Designing a nanobody against dihydroneopterin triphosphate diphosphatase

The target is dihydroneopterin triphosphate diphosphatase: MPKPPKIPQSVLVIIHTPALDVLLLERADHAAFWQSVTGSKDRLDEPLADTAVREVGEETGIMIGGALVPRSALFDWQYSIDYEIYPEFRYRYEAGVLYNTEHWFSLQVPERIDVSLAPREHTAYMWLPYEEAASRCFSSSNADAILQLPRRLAARPIDPQSGQLAGERGQ

The starting nanobody, numbered sequentially along its chain: QVQLQESGGGLVQAGGSLRLSCKASGISLSIGAMTWYRQAPGKERELVALILVTGFRETVDSVKGRFTISRDNVQNTVYLEMNNLKPEDTAVYYCNAFDDRTDVDYWGQGTQVTVSS

In silico complex, binder last:
Amino acid sequence: MPKPPKIPQSVLVIIHTPALDVLLLERADHAAFWQSVTGSKDRLDEPLADTAVREVGEETGIMIGGALVPRSALFDWQYSIDYEIYPEFRYRYEAGVLYNTEHWFSLQVPERIDVSLAPREHTAYMWLPYEEAASRCFSSSNADAILQLPRRLAARPIDPQSGQLAGERGQ
Amino acid sequence: QVQLQESGGGLVQAGGSLRLSCKASGISLSIGAMTWYRQAPGKERELVALILVTGFRETVDSVKGRFTISRDNVQNTVYLEMNNLKPEDTAVYYCNAFDDRTDVDYWGQGTQVTVSS
């Protein structure tokens, strides 16, 4: 069966500890290519936060919303980048699609936890301090996002009624 | 149209040096990872070296200390400097560019390196 067209809306999820160790995954299709969790919407109407939860679960086995990693640990940076899809690859998308939009999130986990990989997608994982993790990413936008982690976390809104960190926004 | 063109191969005696070039057109090398692979007769294509946009670079153990990968973003060219060549380095060398936004590999046509004893 031919694959359905790609949806040009994706998420990037920087998974980190409180000490700013960052999780990287090695791509199965390219040895030594390290990245954060990333993936596109499965449906046009899928909320971005749900895409982030699904992709994290599929790629790492981390259950967002469970006792170890509550839903509030997923932080929507409310920030995205656009990049042009090169003309020779626009055939993968519906006609008229020229740009992909990638939306940035972080997920705090309590420590360097073990993950369960999807072996068709990733073959290894490692935890690194965030600056070293950025230097190992094959993608420049992924590296840039990781380097912004301290600034993004310091600017995280606090819920004024509870004093707690703001939760994720829905799509 | 994206094109990668390798050059710089040839016949060299063991202990010699070569510098391979991979010039890209239709794609900027500043947006992706660049990799050199090689394929010897009767063998599978194997990774030799990679360079990331961050400047991080790595070579496989069999060529560590002898081969160096580098990038010139102004000329849109990636190089593989090969020193102290051995007959086991004989292979066709291929340049690869990977575009993470489209999940597409681009491959050059390859350049032959032959190391005589």

Every structure here is computed, and every binding outcome is a prediction drawn from a modeled interface, not a measurement.

The starting design is our reference, the best so far. Its CDR3 residue Asp103 forms a salt bridge with the target's Arg27. With lysine in place of Asp103, does the binder hold on any differently? Not really; predicted binding is about the same. Lysine meets the target's Tyr83 and hydrogen bonds to Ser139 and Ser141, which may offset the lost bridge. The reference stays.

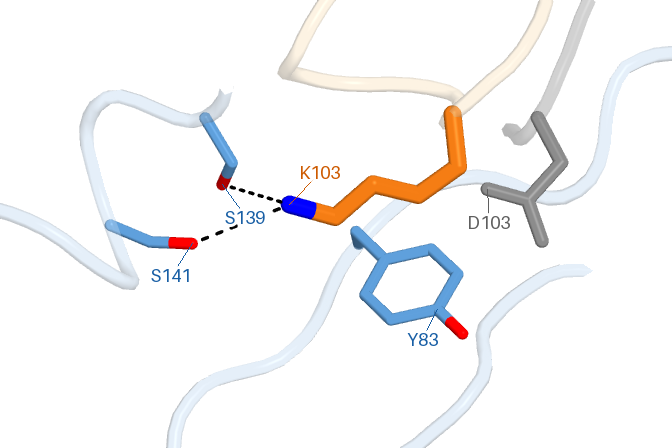
Lysine in place of Asp103, with the old binder laid onto the new pose, the old side chain gray, the new one orange, and target Tyr83, Ser139 and Ser141 blue. Dashes in these pictures mark polar contacts in a single prediction; the description keeps to bonds found in a majority of the models.

The next step puts isoleucine in place of Leu52 and arginine in place of Glu58 in CDR2, with histidine in place of Phe98 and leucine in place of Tyr106 in CDR3. On the target, Leu52 touches Arg136 and Phe138, Glu58 grazes Ala32, Phe98 meets Arg27, His30, Phe33 and Phe138, and Tyr106 contacts Phe89 and hydrogen bonds to Glu88. Is the target bound more firmly? No, about as firmly, by prediction. His98 hydrogen bonds to target Arg27 and His30, while Leu106 gives up the Glu88 bond. Gains and losses may cancel, and none of the four is kept.

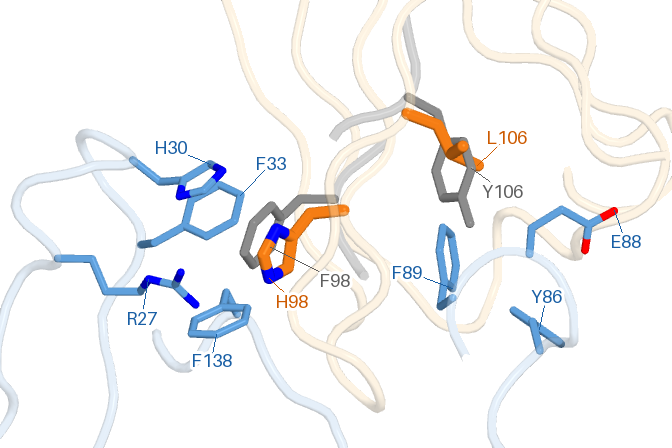
Histidine in place of Phe98 and leucine in place of Tyr106, near target Arg27, His30, Phe33, Glu88, Phe89 and Phe138.

In CDR2, Phe56 lies against Arg136 on a target helix. Does glutamine in place of Phe56 make the binder stick better? No, predicted binding worsens, and the model cannot settle on a pose. A flat ring probably covers arginine better than a flexible amide does.

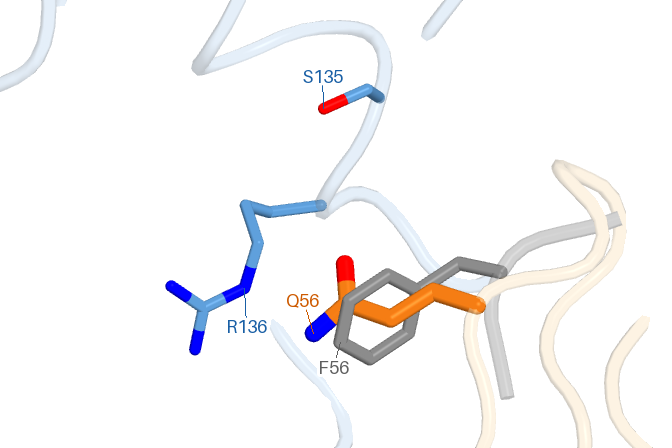
Glutamine in place of Phe56, beside target Ser135 and Arg136.

Phe98 sits among the target's Arg27, His30, Phe33 and Phe138. Does leucine in place of Phe98 change the hold? Not appreciably, in the model. Leucine loses Arg27 but keeps the three ring contacts, so an aromatic side chain seems optional here.

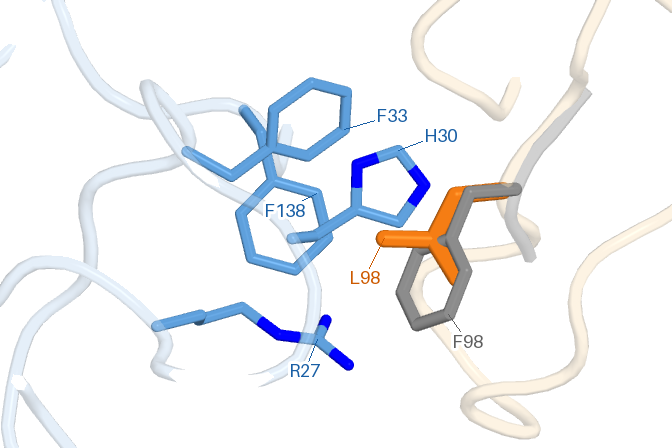
Leucine in place of Phe98, among target Arg27, His30, Phe33 and Phe138.

CDR2's Val53 rests on the target's Ser140. Would serine in place of Val53 leave the target more firmly bound? No, the predicted grip is much the same. Serine only brushes Phe138 and Ser140, suggesting that valine contributes little.

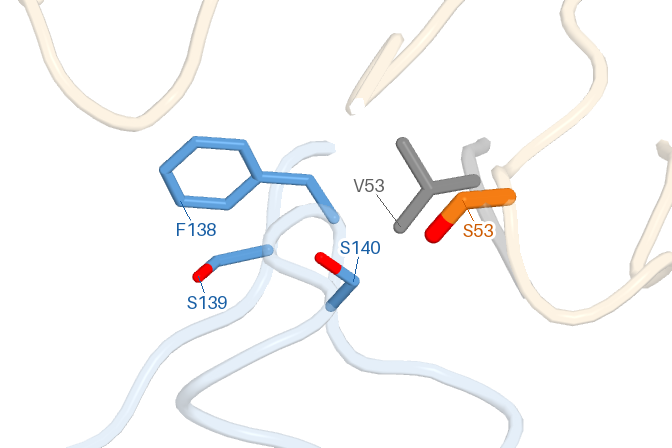
Serine in place of Val53, near target Phe138, Ser139 and Ser140.

Now take phenylalanine in place of Ile27 and alanine in place of Ser28 in CDR1, with isoleucine in place of Leu52 and serine in place of Thr102. On the target, Ile27 touches Tyr86, Ser28 skims it, and Leu52 meets Arg136 and Phe138. Thr102, in CDR3, contacts target Phe89 and bonds through its backbone to Arg92. Does binding improve? No, it is predicted to stay roughly level. CDR1 loosens from target Tyr86, Ile52 adds Cys137, and Ser102 keeps threonine's contacts, so the interface is largely preserved. The reference is unchanged.

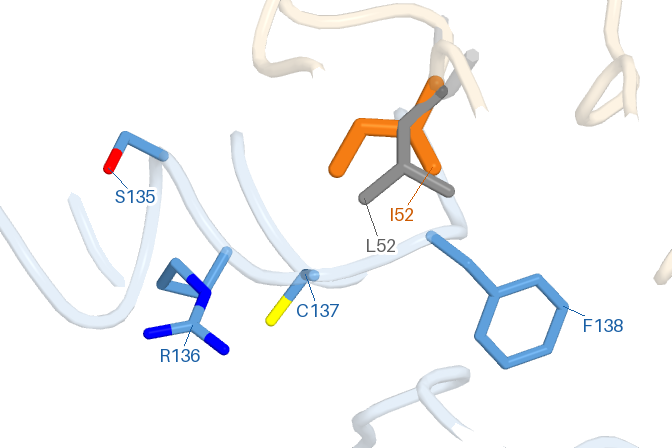
Isoleucine in place of Leu52, beside target Arg136, Cys137 and Phe138.

Another step combines lysine in place of Thr35, valine in place of Thr54, asparagine in place of Asp99 and serine in place of Thr102. Their target partners are Phe33 (faintly), the Ser135 backbone, Tyr86, and Phe89 with Arg92, respectively. Does the binder hold on differently? Yes, its predicted hold weakens, with no reliable pose. Valine lacks the hydroxyl that lets Thr54 hydrogen bond to Ser135, a possible cause, though no mutation is isolated.

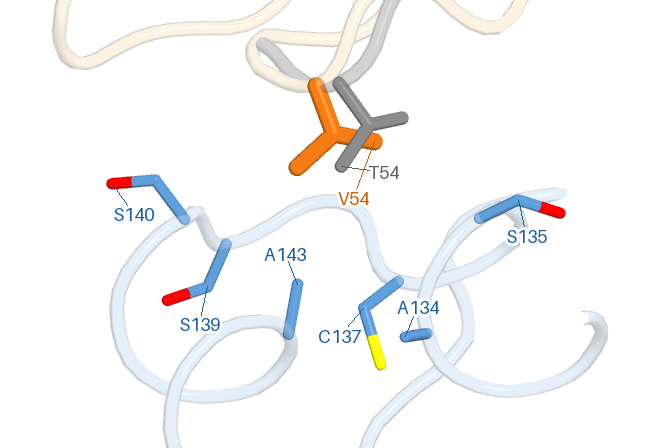
Valine in place of Thr54, near target Ala134, Ser135 and Ser140.

Return to Phe56 and its target partner Arg136. Does proline in place of Phe56 give firmer binding? No, the prediction is weaker and the placement uncertain. Like glutamine, proline removes the aromatic face, and it may also strain the backbone.

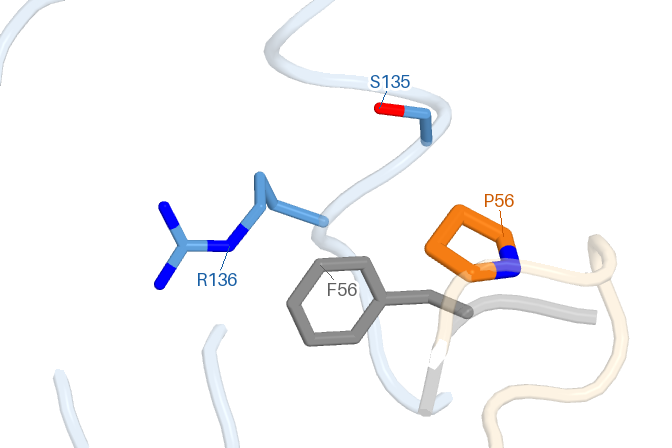
Proline in place of Phe56, beside target Ser135 and Arg136.

Leu52 nestles against the target's Arg136 and Phe138. Does glutamine in place of Leu52 help the binder stick? No, predicted binding is far worse, and no dependable pose emerges. Since isoleucine is tolerated in two earlier combinations, this spot probably needs a hydrophobic side chain.

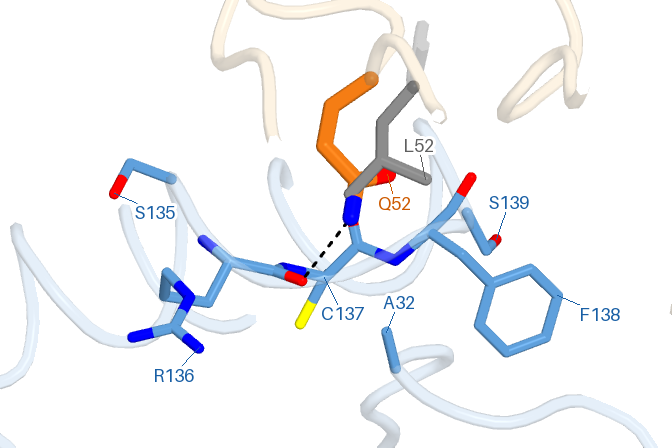
Glutamine in place of Leu52, near target Arg136, Cys137 and Phe138.

CDR3's Asp105 touches and hydrogen bonds to His30 in a target loop. Does serine in place of Asp105 alter the hold? Yes, it is predicted to weaken, and the pose becomes doubtful. Shorter, uncharged serine may be a poorer partner for histidine.

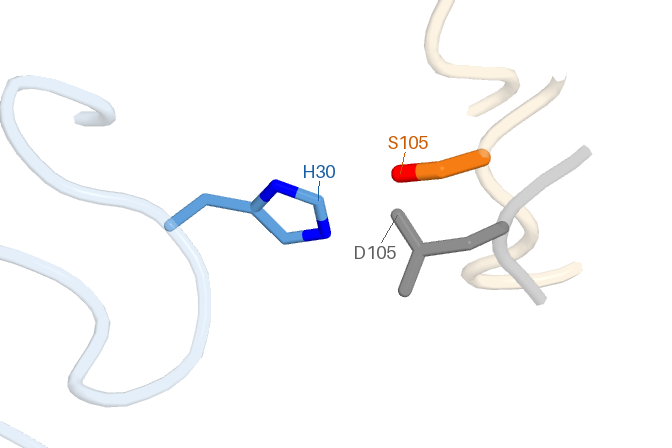
Serine in place of Asp105, beside target His30.

Consider four CDR2 mutations: tyrosine in place of Leu50, lysine in place of Leu52, leucine in place of Val53 and isoleucine in place of Phe56. The old residues touch target Ala32, Arg136 with Phe138, Ser140, and Arg136, respectively. Is the target held more firmly? No, far less firmly by prediction, with no trustworthy pose. A positive charge near Arg136 and the loss of the binder's ring are both plausible causes, but cannot be separated.

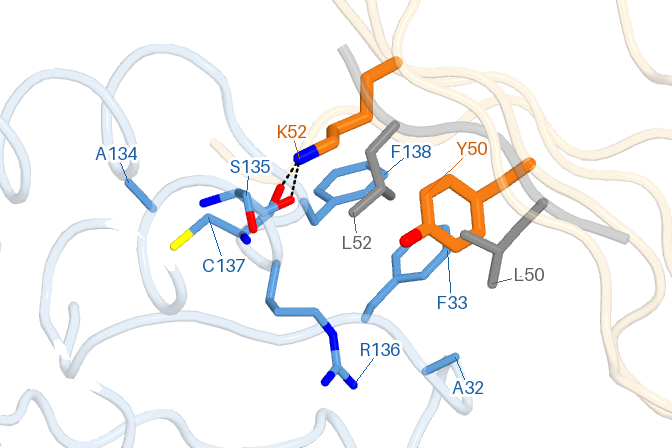
Lysine in place of Leu52 and tyrosine in place of Leu50, near target Ala32, Phe33, Arg136 and Phe138.

Phe98 still contacts target Arg27, His30, Phe33 and Phe138. Does histidine in place of Phe98, alone, make the binder stick better? Yes, predicted binding improves, and this becomes the reference. Histidine keeps only Phe33 and Phe138, and links to target Tyr86 and Arg92 lapse elsewhere, so the contacts do not explain the gain. Its companions in the earlier combination may have masked the benefit.

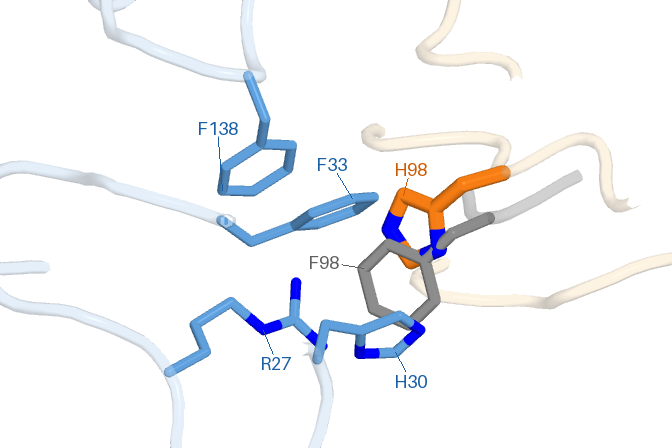
Histidine in place of Phe98, among target Arg27, His30, Phe33 and Phe138.

The binder's Ala33, in CDR1, lies against the target's Phe33. Does lysine in place of Ala33 change the hold? Yes, the predicted hold falls sharply, and the model finds no convincing pose. A long, charged chain probably cannot fit against that ring. Alanine stays.

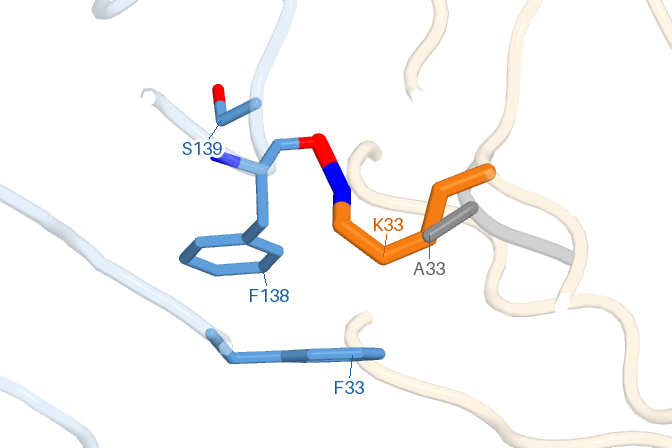
Lysine in place of binder Ala33, near target Phe33, Phe138 and Ser139.

Val53 touches only the target's Ser140. Would phenylalanine in place of Val53 bind the target more firmly? Yes, according to the prediction, and it joins the reference. The ring spreads over target Phe138, Ser139 and Ser140, while the binder's His98 picks up His30 and its Asp100 hydrogen bonds to Ser140. Phenylalanine likely covers surface that valine and serine are too small to reach.

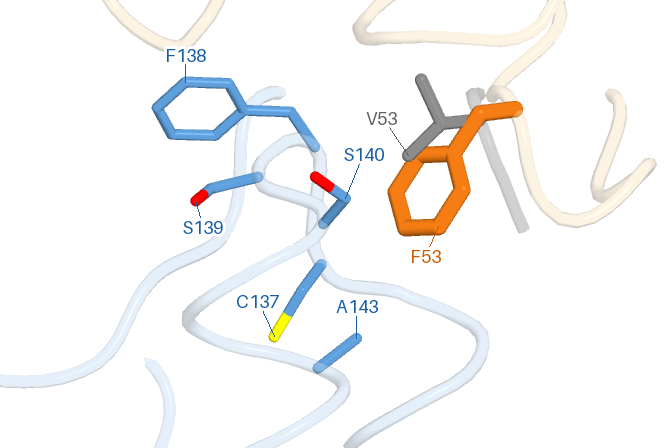
Phenylalanine in place of Val53, near target Phe138, Ser139 and Ser140.

Thr102 now rests against the target's Tyr86 and Phe89. Does glutamine in place of Thr102 improve binding? Yes, predicted binding improves, and the mutation is carried forward. Glutamine keeps both contacts and hydrogen bonds to the target backbone at Glu84 and Tyr86, probably thanks to its longer reach.

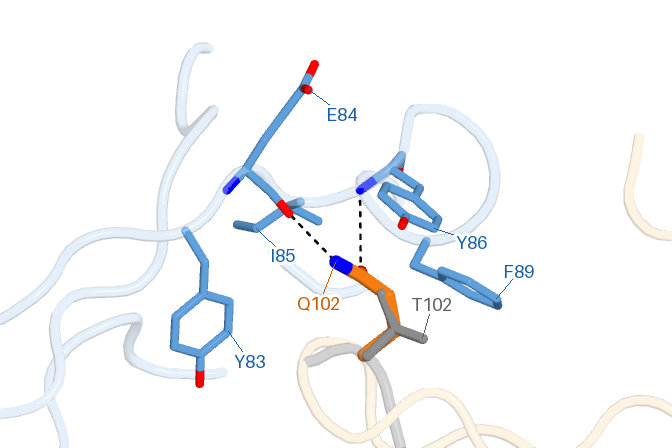
Glutamine in place of Thr102, near target Glu84, Tyr86 and Phe89.

Next come threonine in place of Ser28, threonine in place of Arg57, serine in place of Asp100 and histidine in place of Val104. The first two old residues have no lasting target contact. Asp100 touches target Phe138 and Ser139 and hydrogen bonds to Ser140, and Val104 meets Phe89. Does the binder hold on differently? Yes, it is predicted to hold better, and all four enter the reference. Ser100 loses the Ser140 bonds, His104 keeps Phe89, and Thr28 grazes Tyr86. The binder's Glu58 gains a salt bridge with target Arg136, which may help, but no single mutation can take the credit.

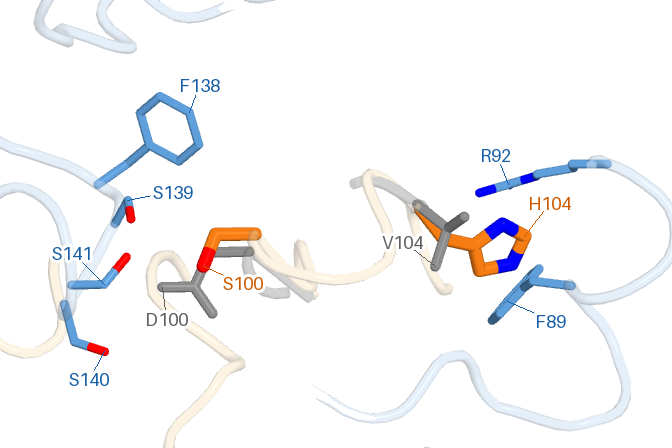
Serine in place of Asp100 and histidine in place of Val104, near target Phe89, Phe138, Ser139 and Ser140.

Now try isoleucine in place of Leu52, leucine in place of His98, glutamate in place of Gln102 and tyrosine in place of Asp103. On the target, Leu52 touches Arg136 and Phe138, His98 meets His30, Phe33 and Phe138, Gln102 bonds to Glu84, Tyr86 and Arg92, and Asp103 pairs with Arg27. Is the target bound more firmly? No, much less firmly, the model predicts. Glu102 gains a salt bridge to target Arg92 but loses the bonds to the target backbone, and Ile52 leaves Phe138. The binder's salt bridges to Arg27 and Arg136 also vanish, as do its contacts with Ala31 and Ala32. These losses together probably outweigh the gains, and the reference stands.

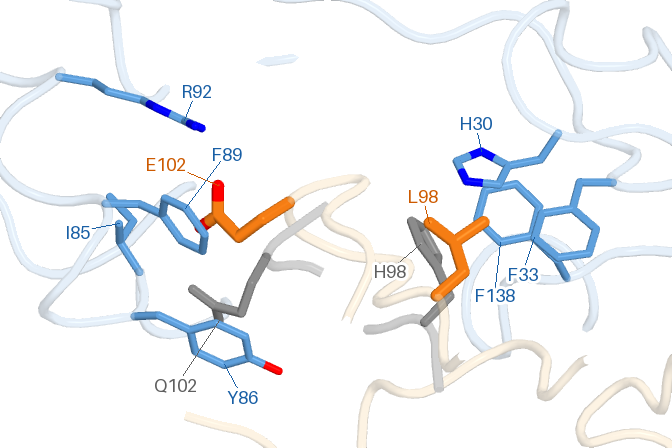
Glutamate in place of Gln102 and leucine in place of His98, near target His30, Phe33, Tyr86, Phe89, Arg92 and Phe138.

The best design overall carries Thr28, Phe53, Thr57, His98, Ser100, Gln102 and His104. It is predicted to bind far better than the start, with a confidently modeled interface.

Its sequence is: QVQLQESGGGLVQAGGSLRLSCKASGITLSIGAMTWYRQAPGKERELVALILFTGFTETVDSVKGRFTISRDNVQNTVYLEMNNLKPEDTAVYYCNAHDSRQDHDYWGQGTQVTVSS

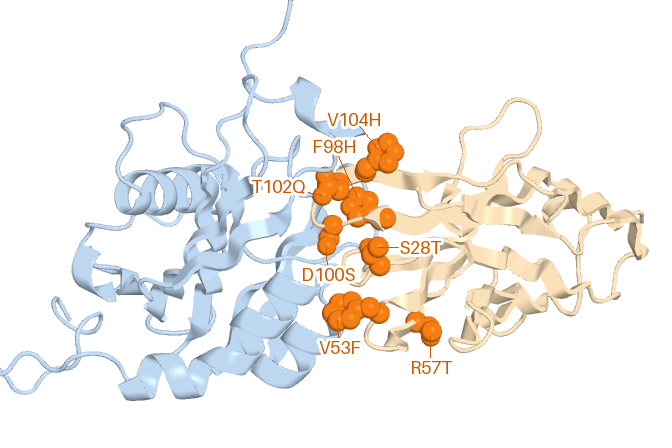
The final complex, with the target pale blue, the binder pale orange, and side chains that differ from the start as orange spheres.

The predictions favor a binder that covers the target from Ser135 to Ser140, with hydrophobic Leu52 against Arg136 and Phe138, aromatic Phe56 on Arg136, and a large ring at position 53. Beside the target's His30 and Phe33, they favor small Ala33, histidine at 98 and aspartate at 105. At binder position 102 they favor glutamine, whose amide reaches the target backbone at Glu84 and Tyr86. Thr54 and the salt bridges from Glu58 and Asp103 are retained, though their individual worth is less certain. The predictions count against a polar or charged residue at binder position 52, lysine at 33, losing the ring at 56, and trimming Asp105 to serine.